User: The target is the bacterial flagellar basal-body rod protein FlgC.

Target sequence: MDFMTAIDIGASALKAERTHLNVISMNLANAKTTRTVDGGPYRRKEVIFKETEVQSPFSKAMNSALDQEVKGVRVESVQNDRRPLKQVYEPGHPDANEEGYVSYPDINVVEEMTNMLQAMRAYEANVSTITTSKSMYSKALEIGR

Starting binder: SDLREFLREAIAEDRANIRELRRQIRRLRRRGPSEDEQIFLARIALSFVIFSTAMLISLLRSL

In silico complex, binder last:
């Protein structure tokens, strides 16, 4: 395994997972936000990921030797979730409409907490991969004096 | 050098998100005690982002 390729894949994934964690964090922080600065309720955000090809002289050589493709990942977009807002009857609520209904974001707190933990695990794995790859490279340089 | 640049950008994004989470917590506090559950959840989210930022800073310093 080329340590530079492992570092490149880990760095790409790390950036993507960090964006994902930040979006989940904002969804959780706004789970019951009925009014934003734009005047309407918060809309749940979702992250769309895309595979990317790792392009380097080492990745080209490795792809040829392994007869397979080494790929990275990136965030393609952050966009509003398509889920409709939840309507809740709360006529005393300051954001209630004329019929007494308040629009809440369609955010399930348990689901968001689970997603946050999963994103954190992926994040920690990417940091560990980079740290380990760098350590192995540094040790190889010491041996090779 | 590309890795250092990626880490610096990621840390900057985290710091911006930390600022936004702190602003949201302040907004929730102004709404009164009815928002206490939401403040608790936002503080948990903030703690995760702060922890992840610290890990990135540590990694950057090790390079």
């Amino acid at each position: 395994m080329d340590f530079m390729t492992a570092i490149d894949i880990g760095a790409s994934a790390l950036k993507a997972e960090r964006t994902h964690l930040n979006v989940i964090s904002m969804n959780l922080a706004n789970a019951k936000t009925t009014r934003t600065v734009d005047g309407g309720p918060y809309r749940r955000k979702e992250v769309i990921f895309k595979e990317t090809e790792v392009q380097s002289p080492f990745s080209k050589a490795m792809n040829s030797a392994l007869d397979q493709e080494v790929k990275g990942v990136r965030v393609e977009s952050v966009q509003n979730d398509r889920r409709p807002l939840k309507q809740v009857y709360e006529p005393g609520h300051p954001d209630a409409n004329e019929e007494g209904y308040v629009s809440y974001p369609d955010i399930n707190v348990v689901e968001e907490m689970t997603n946050m933990l999963q994103a954190m695990r992926a994040y920690e794995a990417n940091v560990s991969t980079i740290t380990t790859s760098k350590s192995m490279y540094s040790k190889a340089l010491e041996i090779g004096r | 050098s590309d890795l250092r640049e990626f880490l610096r950008e990621a840390i900057a994004e985290d710091r911006a998100n930390i600022r936004e989470l702190r602003r949201q917590i302040r907004r929730l506090r102004r709404r009164g005690p009815s928002e206490d559950e939401q403040i608790f959840l936002a503080r948990i989210a903030l703690s995760f982002v702060i922890f992840s930022t610290a890990m990135l800073i540590s990694l950057l310093r090790s390079l």

Reply: All structures and binding effects here are inferred by computation, not observed.

User: Is the binder's phenylalanine 6 to glutamine variant an upgrade or a downgrade?

Reply: Neither; the prediction is a sideways move. Phe6, in the binder's first helix, packs against the target's Ala11, which polar Gln6 only grazes. Binder Asn17 gains a hydrogen bond to target Ser25, possibly offsetting a modest loss. The starting design remains the reference.

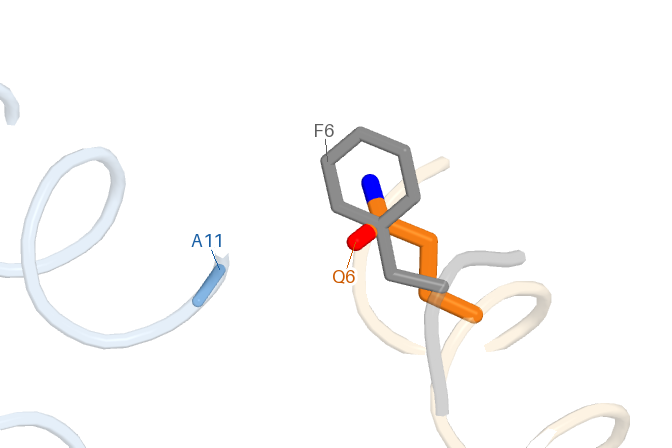
Phenylalanine 6 to glutamine beside Ala11, with the old side chain gray, the new one orange and target residues blue. Throughout, dashed lines are the polar contacts of just the one model drawn; the text follows the consensus of the predictions, so the two can differ.

User: Would glutamate 13 to proline, glutamate 20 to aspartate and glutamine 38 to methionine together be a step backward?

Reply: Yes, predicted binding worsens. In the reference, Glu13 forms a salt bridge with the target's Arg18, Glu20 rests against its Met26, and Gln38 hydrogen-bonds to its backbone at Leu28, Ala29 and Lys32. The variant has no reliable placement, so its contacts are unknown. Proline may disrupt the first helix, but no single edit can be blamed.

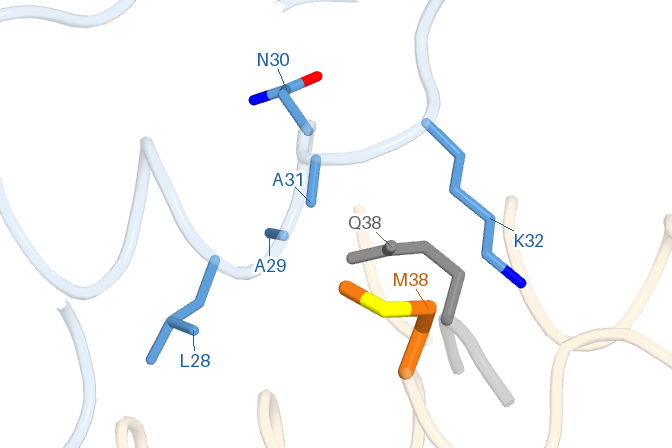
Glutamine 38 to methionine, with target residues Leu28 through Lys32.

User: Rate methionine 55 to serine as a change to binding.

Reply: Neutral, by prediction. Met55, in the second helix, lies against the target's Tyr123, Glu124 and Val127; short Ser55 just brushes the first two. Binder Leu59 takes up contact with Val127, which may compensate. The reference stands.

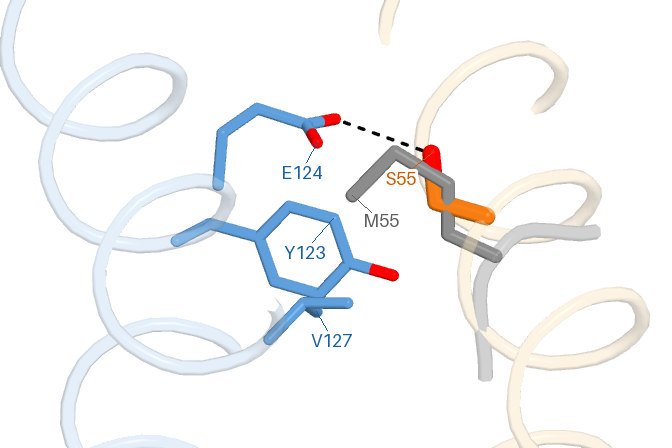
Methionine 55 to serine, near the target's Tyr123, Glu124 and Val127.

User: Explain whether leucine 59 to alanine gains or loses affinity compared with the reference.

Reply: Neither; predicted affinity is conserved. Leu59 packs against the target's Ile130, whereas Ala59 only skims its Val127 and Thr131. The target's Leu14 also swaps partners, from binder Leu56 to Phe6. Bulk at 59 seems dispensable, though the edit is not kept.

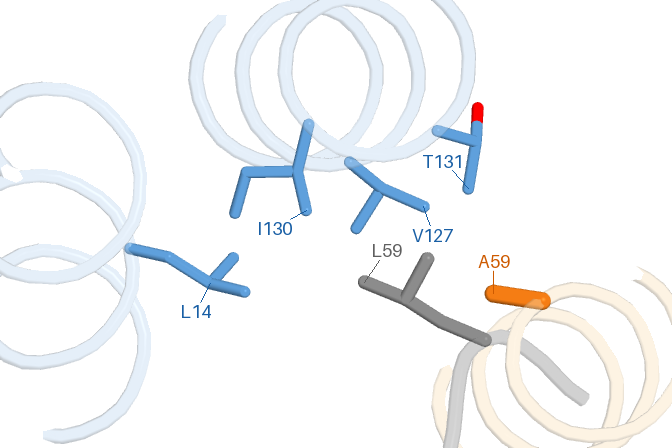
Leucine 59 to alanine, with the target's Leu14, Val127, Ile130 and Thr131.

User: Tell me whether leucine 21 to tyrosine gains or loses affinity.

Reply: It gains a great deal of predicted affinity and becomes the reference. Leu21, in the first helix, simply leans on the target's Met26. Tyr21 hydrogen-bonds to that residue's backbone and packs against target Ala29, so a ring with a polar tip plausibly supplies both surface contact and an anchor. Binder Phe6 also picks up target Leu14. The gain comes despite losses: binder Glu37, Ala42 and Phe48 give up their interactions with target Lys32, Ala29 and Leu117, respectively.

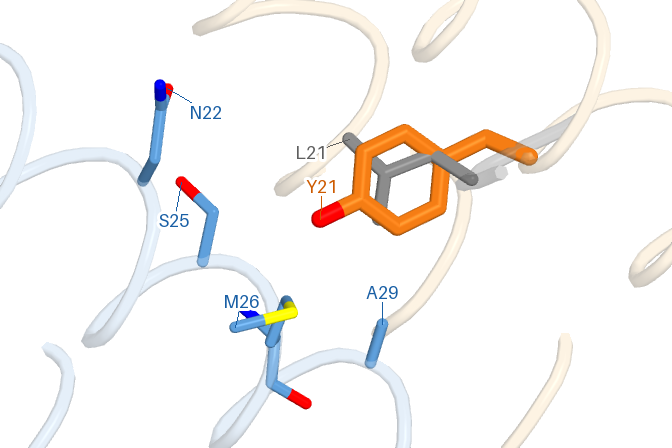
Leucine 21 to tyrosine, with the target's Asn22, Ser25, Met26 and Ala29.

User: Is glutamine 38 to tryptophan an upgrade or a downgrade?

Reply: A sideways move, as modelled. Gln38, in the second helix, hydrogen-bonds to the target's backbone at Ala29 and Lys32. Trp38 keeps the Ala29 bond and lies against the target's loop at Lys32 and Thr33, while binder Glu37 regains its salt bridge to Lys32. It looks like an even exchange, and Gln38 stays.

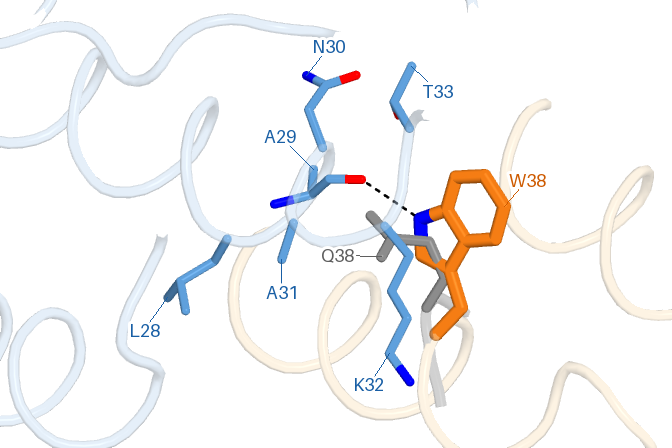
Glutamine 38 to tryptophan, alongside target residues Leu28 through Thr33.

User: Would phenylalanine 6 to tryptophan be a step backward?

Reply: No, it is a predicted step forward and joins Tyr21 in the reference. Phe6 now contacts the target's Leu14 and Lys15; Trp6 keeps both and reaches Arg18. The broader ring probably covers more of the leucine and the nonpolar stems of those basic residues. Binder Leu3 also gains contact with target Ile130.

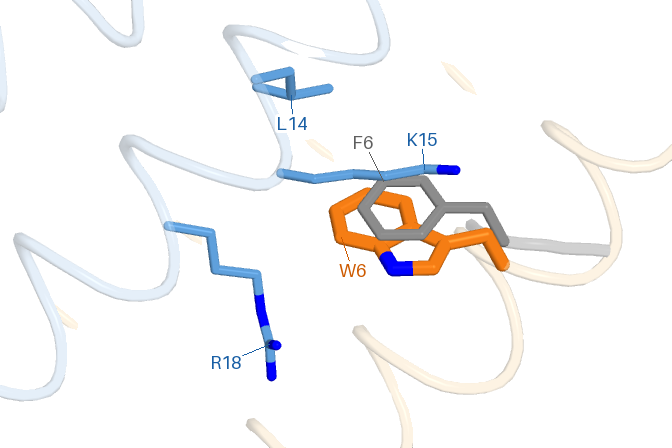
Phenylalanine 6 to tryptophan, with the target's Leu14, Lys15 and Arg18.

User: Rate glutamine 24 to aspartate.

Reply: Most likely neutral in the predictions. Gln24 hydrogen-bonds from the first helix to the backbone of target Ala29, while shorter Asp24 finds no lasting partner. Binder Ser52 also loses a hydrogen bond to target Tyr123, and binder Ile44 gains packing with target Leu28. The Gln24 bond appears expendable, but the reference is unchanged.

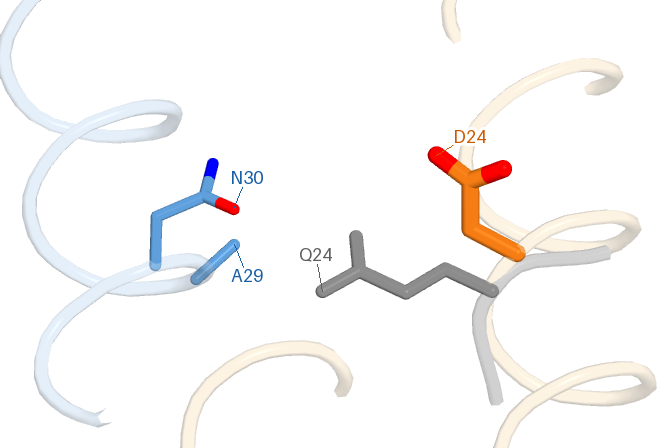
Glutamine 24 to aspartate, near the target's Ala29 and Asn30.

User: Explain whether aspartate 14 to glutamate gains or loses affinity.

Reply: Neither; computed affinity holds. Both acids form a salt bridge from the first helix to the target's Arg18. Longer Glu14 also packs against it and hydrogen-bonds to target Asn22, without evident benefit. Either length seems to serve, and Asp14 stays.

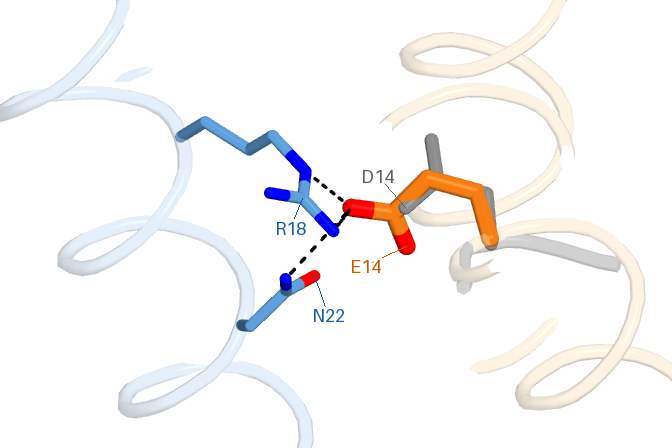
Aspartate 14 to glutamate, with the target's Arg18 and Asn22.

User: Tell me whether leucine 63 to isoleucine gains or loses affinity.

Reply: Neither; predicted affinity is essentially unchanged. At the binder's tail, both residues pack against the target's Lys134 and hydrogen-bond to it through their backbone, as suits two such similar side chains. Binder Ser62 loses its own bond to Lys134 at no apparent cost. Leu63 is retained.

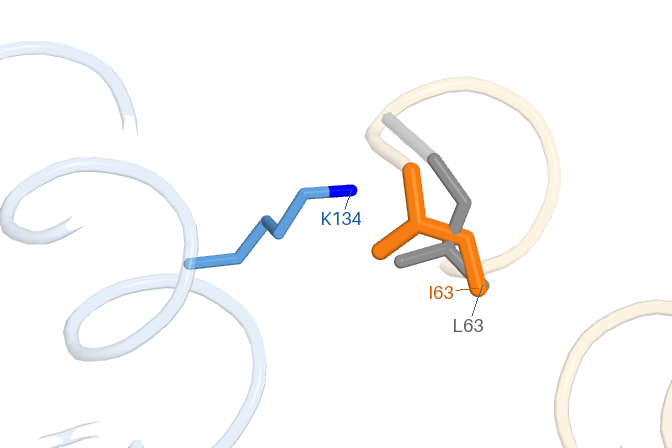
Leucine 63 to isoleucine, beside the target's Lys134.

User: Is glutamate 37 to proline an upgrade or a downgrade?

Reply: Neither, according to the prediction. Glu37 only grazes the target's Lys32, and Pro37 makes no persistent contact, while binder Ile44 gains target Leu28. There is little to lose, and proline is often tolerated near the start of a helix, as here. The reference keeps Glu37.

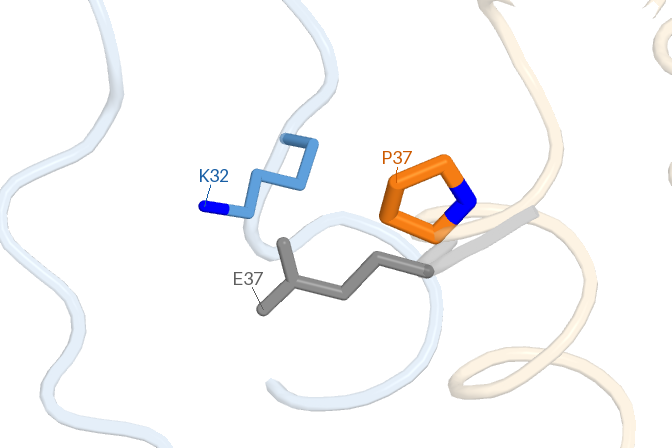
Glutamate 37 to proline, near the target's Lys32.

User: Would glutamate 37 to arginine, leucine 41 to methionine and alanine 45 to methionine be a step backward?

Reply: Yes, predicted binding worsens sharply. Arg37 loses the faint contact with target Lys32. Met41 keeps the target's Val109 but trades Leu28 for Met113, and Met45 extends beyond target Ser25 to Leu28 and Met116. Meanwhile, binder Tyr21 loses both its hydrogen bond and its packing against target Ala29, and binder Leu3 leaves target Ile130. Added bulk on the second helix may pry that tyrosine away, though the edits cannot be judged separately.

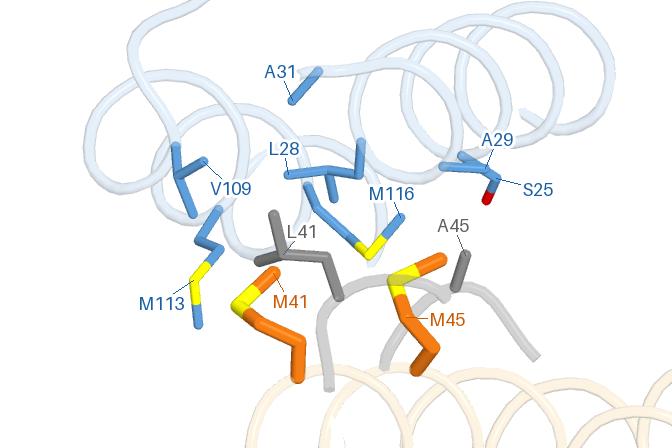
Leucine 41 to methionine and alanine 45 to methionine, with the target's Ser25, Leu28, Val109, Met113 and Met116.

User: Rate tryptophan 6 to tyrosine, glutamine 38 to arginine and serine 52 to threonine together.

Reply: Neutral, as computed. Of Trp6's target partners, Tyr6 keeps only Lys15. Arg38 preserves contact with the target's Lys32 and Thr33 but loses the backbone bond to Ala29, as does binder Gln24. Thr52 gives up serine's side-chain bond to target Tyr123 and adds packing against Met120. Binder Ile44 gains target Leu28, while binder Phe51 loses target Glu124. The contacts do not clearly explain why these losses cost so little. None of the edits is kept.

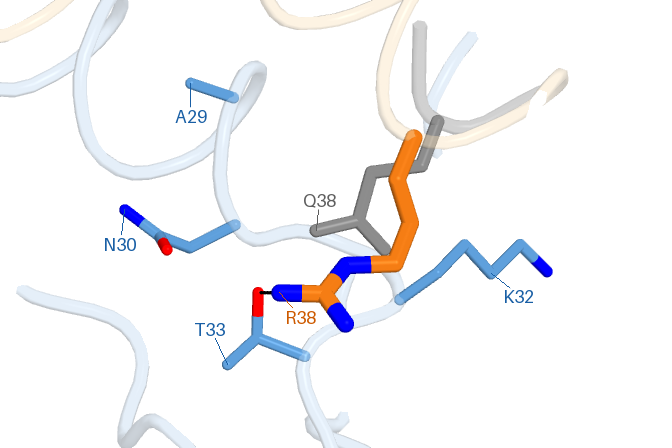
Glutamine 38 to arginine, with the target's Ala29, Asn30, Lys32 and Thr33.

User: Explain whether glutamate 13 to glutamine gains or loses affinity.

Reply: Neither; modelled affinity is conserved. Glu13 forms a salt bridge with the target's Arg18, which uncharged Gln13 scarcely reaches. Binder Asp14 still pairs with that arginine, perhaps making another acid redundant. The reference stands.

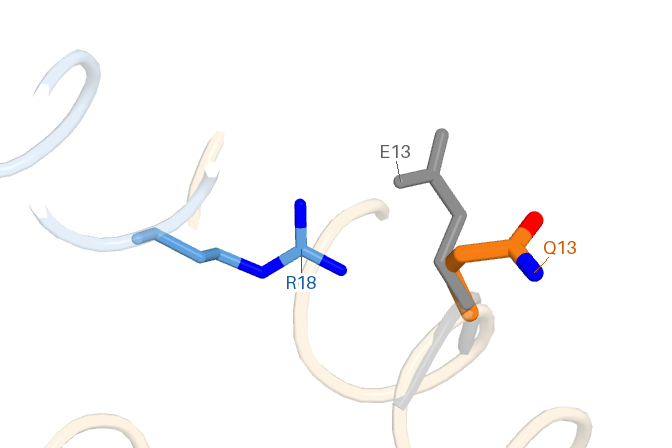
Glutamate 13 to glutamine, beside the target's Arg18.

User: Tell me whether glutamine 38 to tyrosine, alanine 42 to leucine and isoleucine 44 to tryptophan together gain or lose affinity.

Reply: The variant loses much predicted affinity. Tyr38 replaces glutamine's hydrogen bonds with packing against the target's Leu28, Ala31, Lys32 and Val109. Where Ala42 grazed target Ala29, Leu42 presses on it and on Ser25 and Leu28. Trp44 meets target Leu117 and Met120 in place of Met113. The whole binder shifts, its Leu3 losing target Ala11 and Ile130 and its Trp6 losing target Lys15, although both find new partners. Tryptophan alone is tolerated at 38, so crowding at 42 or 44 is a plausible but unproven cause.

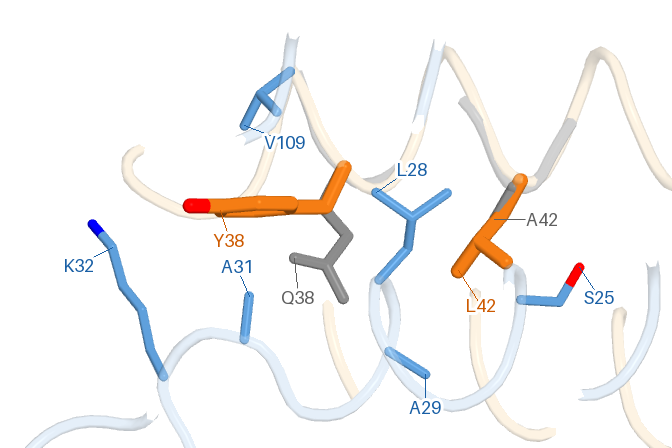
Glutamine 38 to tyrosine and alanine 42 to leucine near the target's Ser25, Leu28, Ala29 and Lys32, with the old binder overlaid on the new pose.

User: Is phenylalanine 48 to methionine, with phenylalanine 51 to arginine and serine 52 to glycine, an upgrade or a downgrade?

Reply: A predicted upgrade, and the new reference. Met48 keeps phenylalanine's packing against the target's Met116 and Met120. Arg51 still lies against Met120 but turns a simple contact with target Glu124 into a salt bridge. Gly52 retains only the backbone hydrogen bond to target Tyr123, and binder Met55 trades target Val127 for Met120. The charge pair is an attractive explanation, but no variant isolates it.

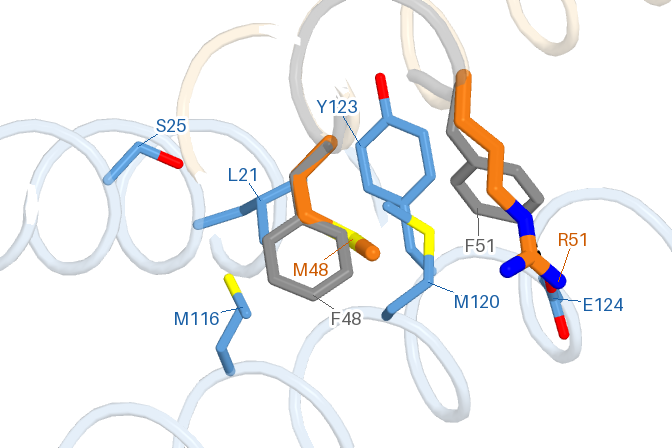
Phenylalanine 48 to methionine and phenylalanine 51 to arginine, with the target's Met116, Met120, Tyr123 and Glu124.

User: Which design is best overall?

Reply: This last reference, predicted to bind far better than the start. It carries Trp6, Tyr21, Met48, Arg51 and Gly52.

Final binder: SDLREWLREAIAEDRANIREYRRQIRRLRRRGPSEDEQIFLARIALSMVIRGTAMLISLLRSL

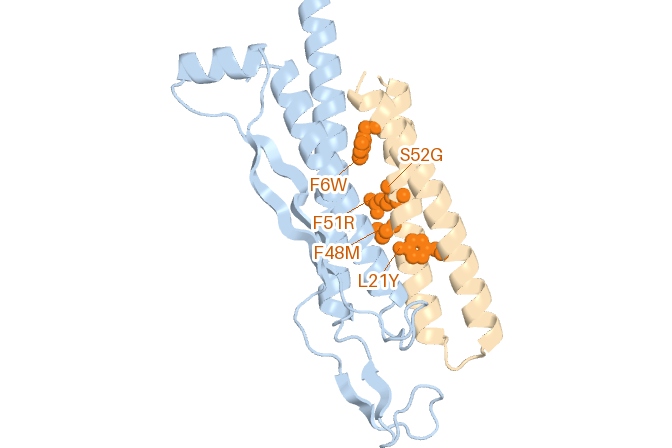
The final complex, with the target pale blue, the binder pale orange and side chains that differ from the start as orange spheres.

User: What does this target want from a binder?

Reply: On the binder's first helix, the predictions favor tyrosine at 21, anchored to the target's Met26 backbone, and tryptophan at 6, spread across its Leu14, Lys15 and Arg18. An acid of either length at 14 pairs with that arginine.

On the second helix, they favor nonpolar side chains at 41, 44, 48 and 56, facing the target's Leu28, Val109, Met113, Met116, Met120 and Leu14. Arginine at 51, opposite target Glu124, is favored in combination with methionine at 48 and glycine at 52. Binder positions 24, 37, 38, 55, 59 and 63 each tolerate a single edit.

Going by the combined edits, the predictions favor keeping alanine at 42 and 45, avoiding proline within the first helix, and avoiding extra bulk between 41 and 45, which accompanies a dislodged Tyr21 or a shifted binder.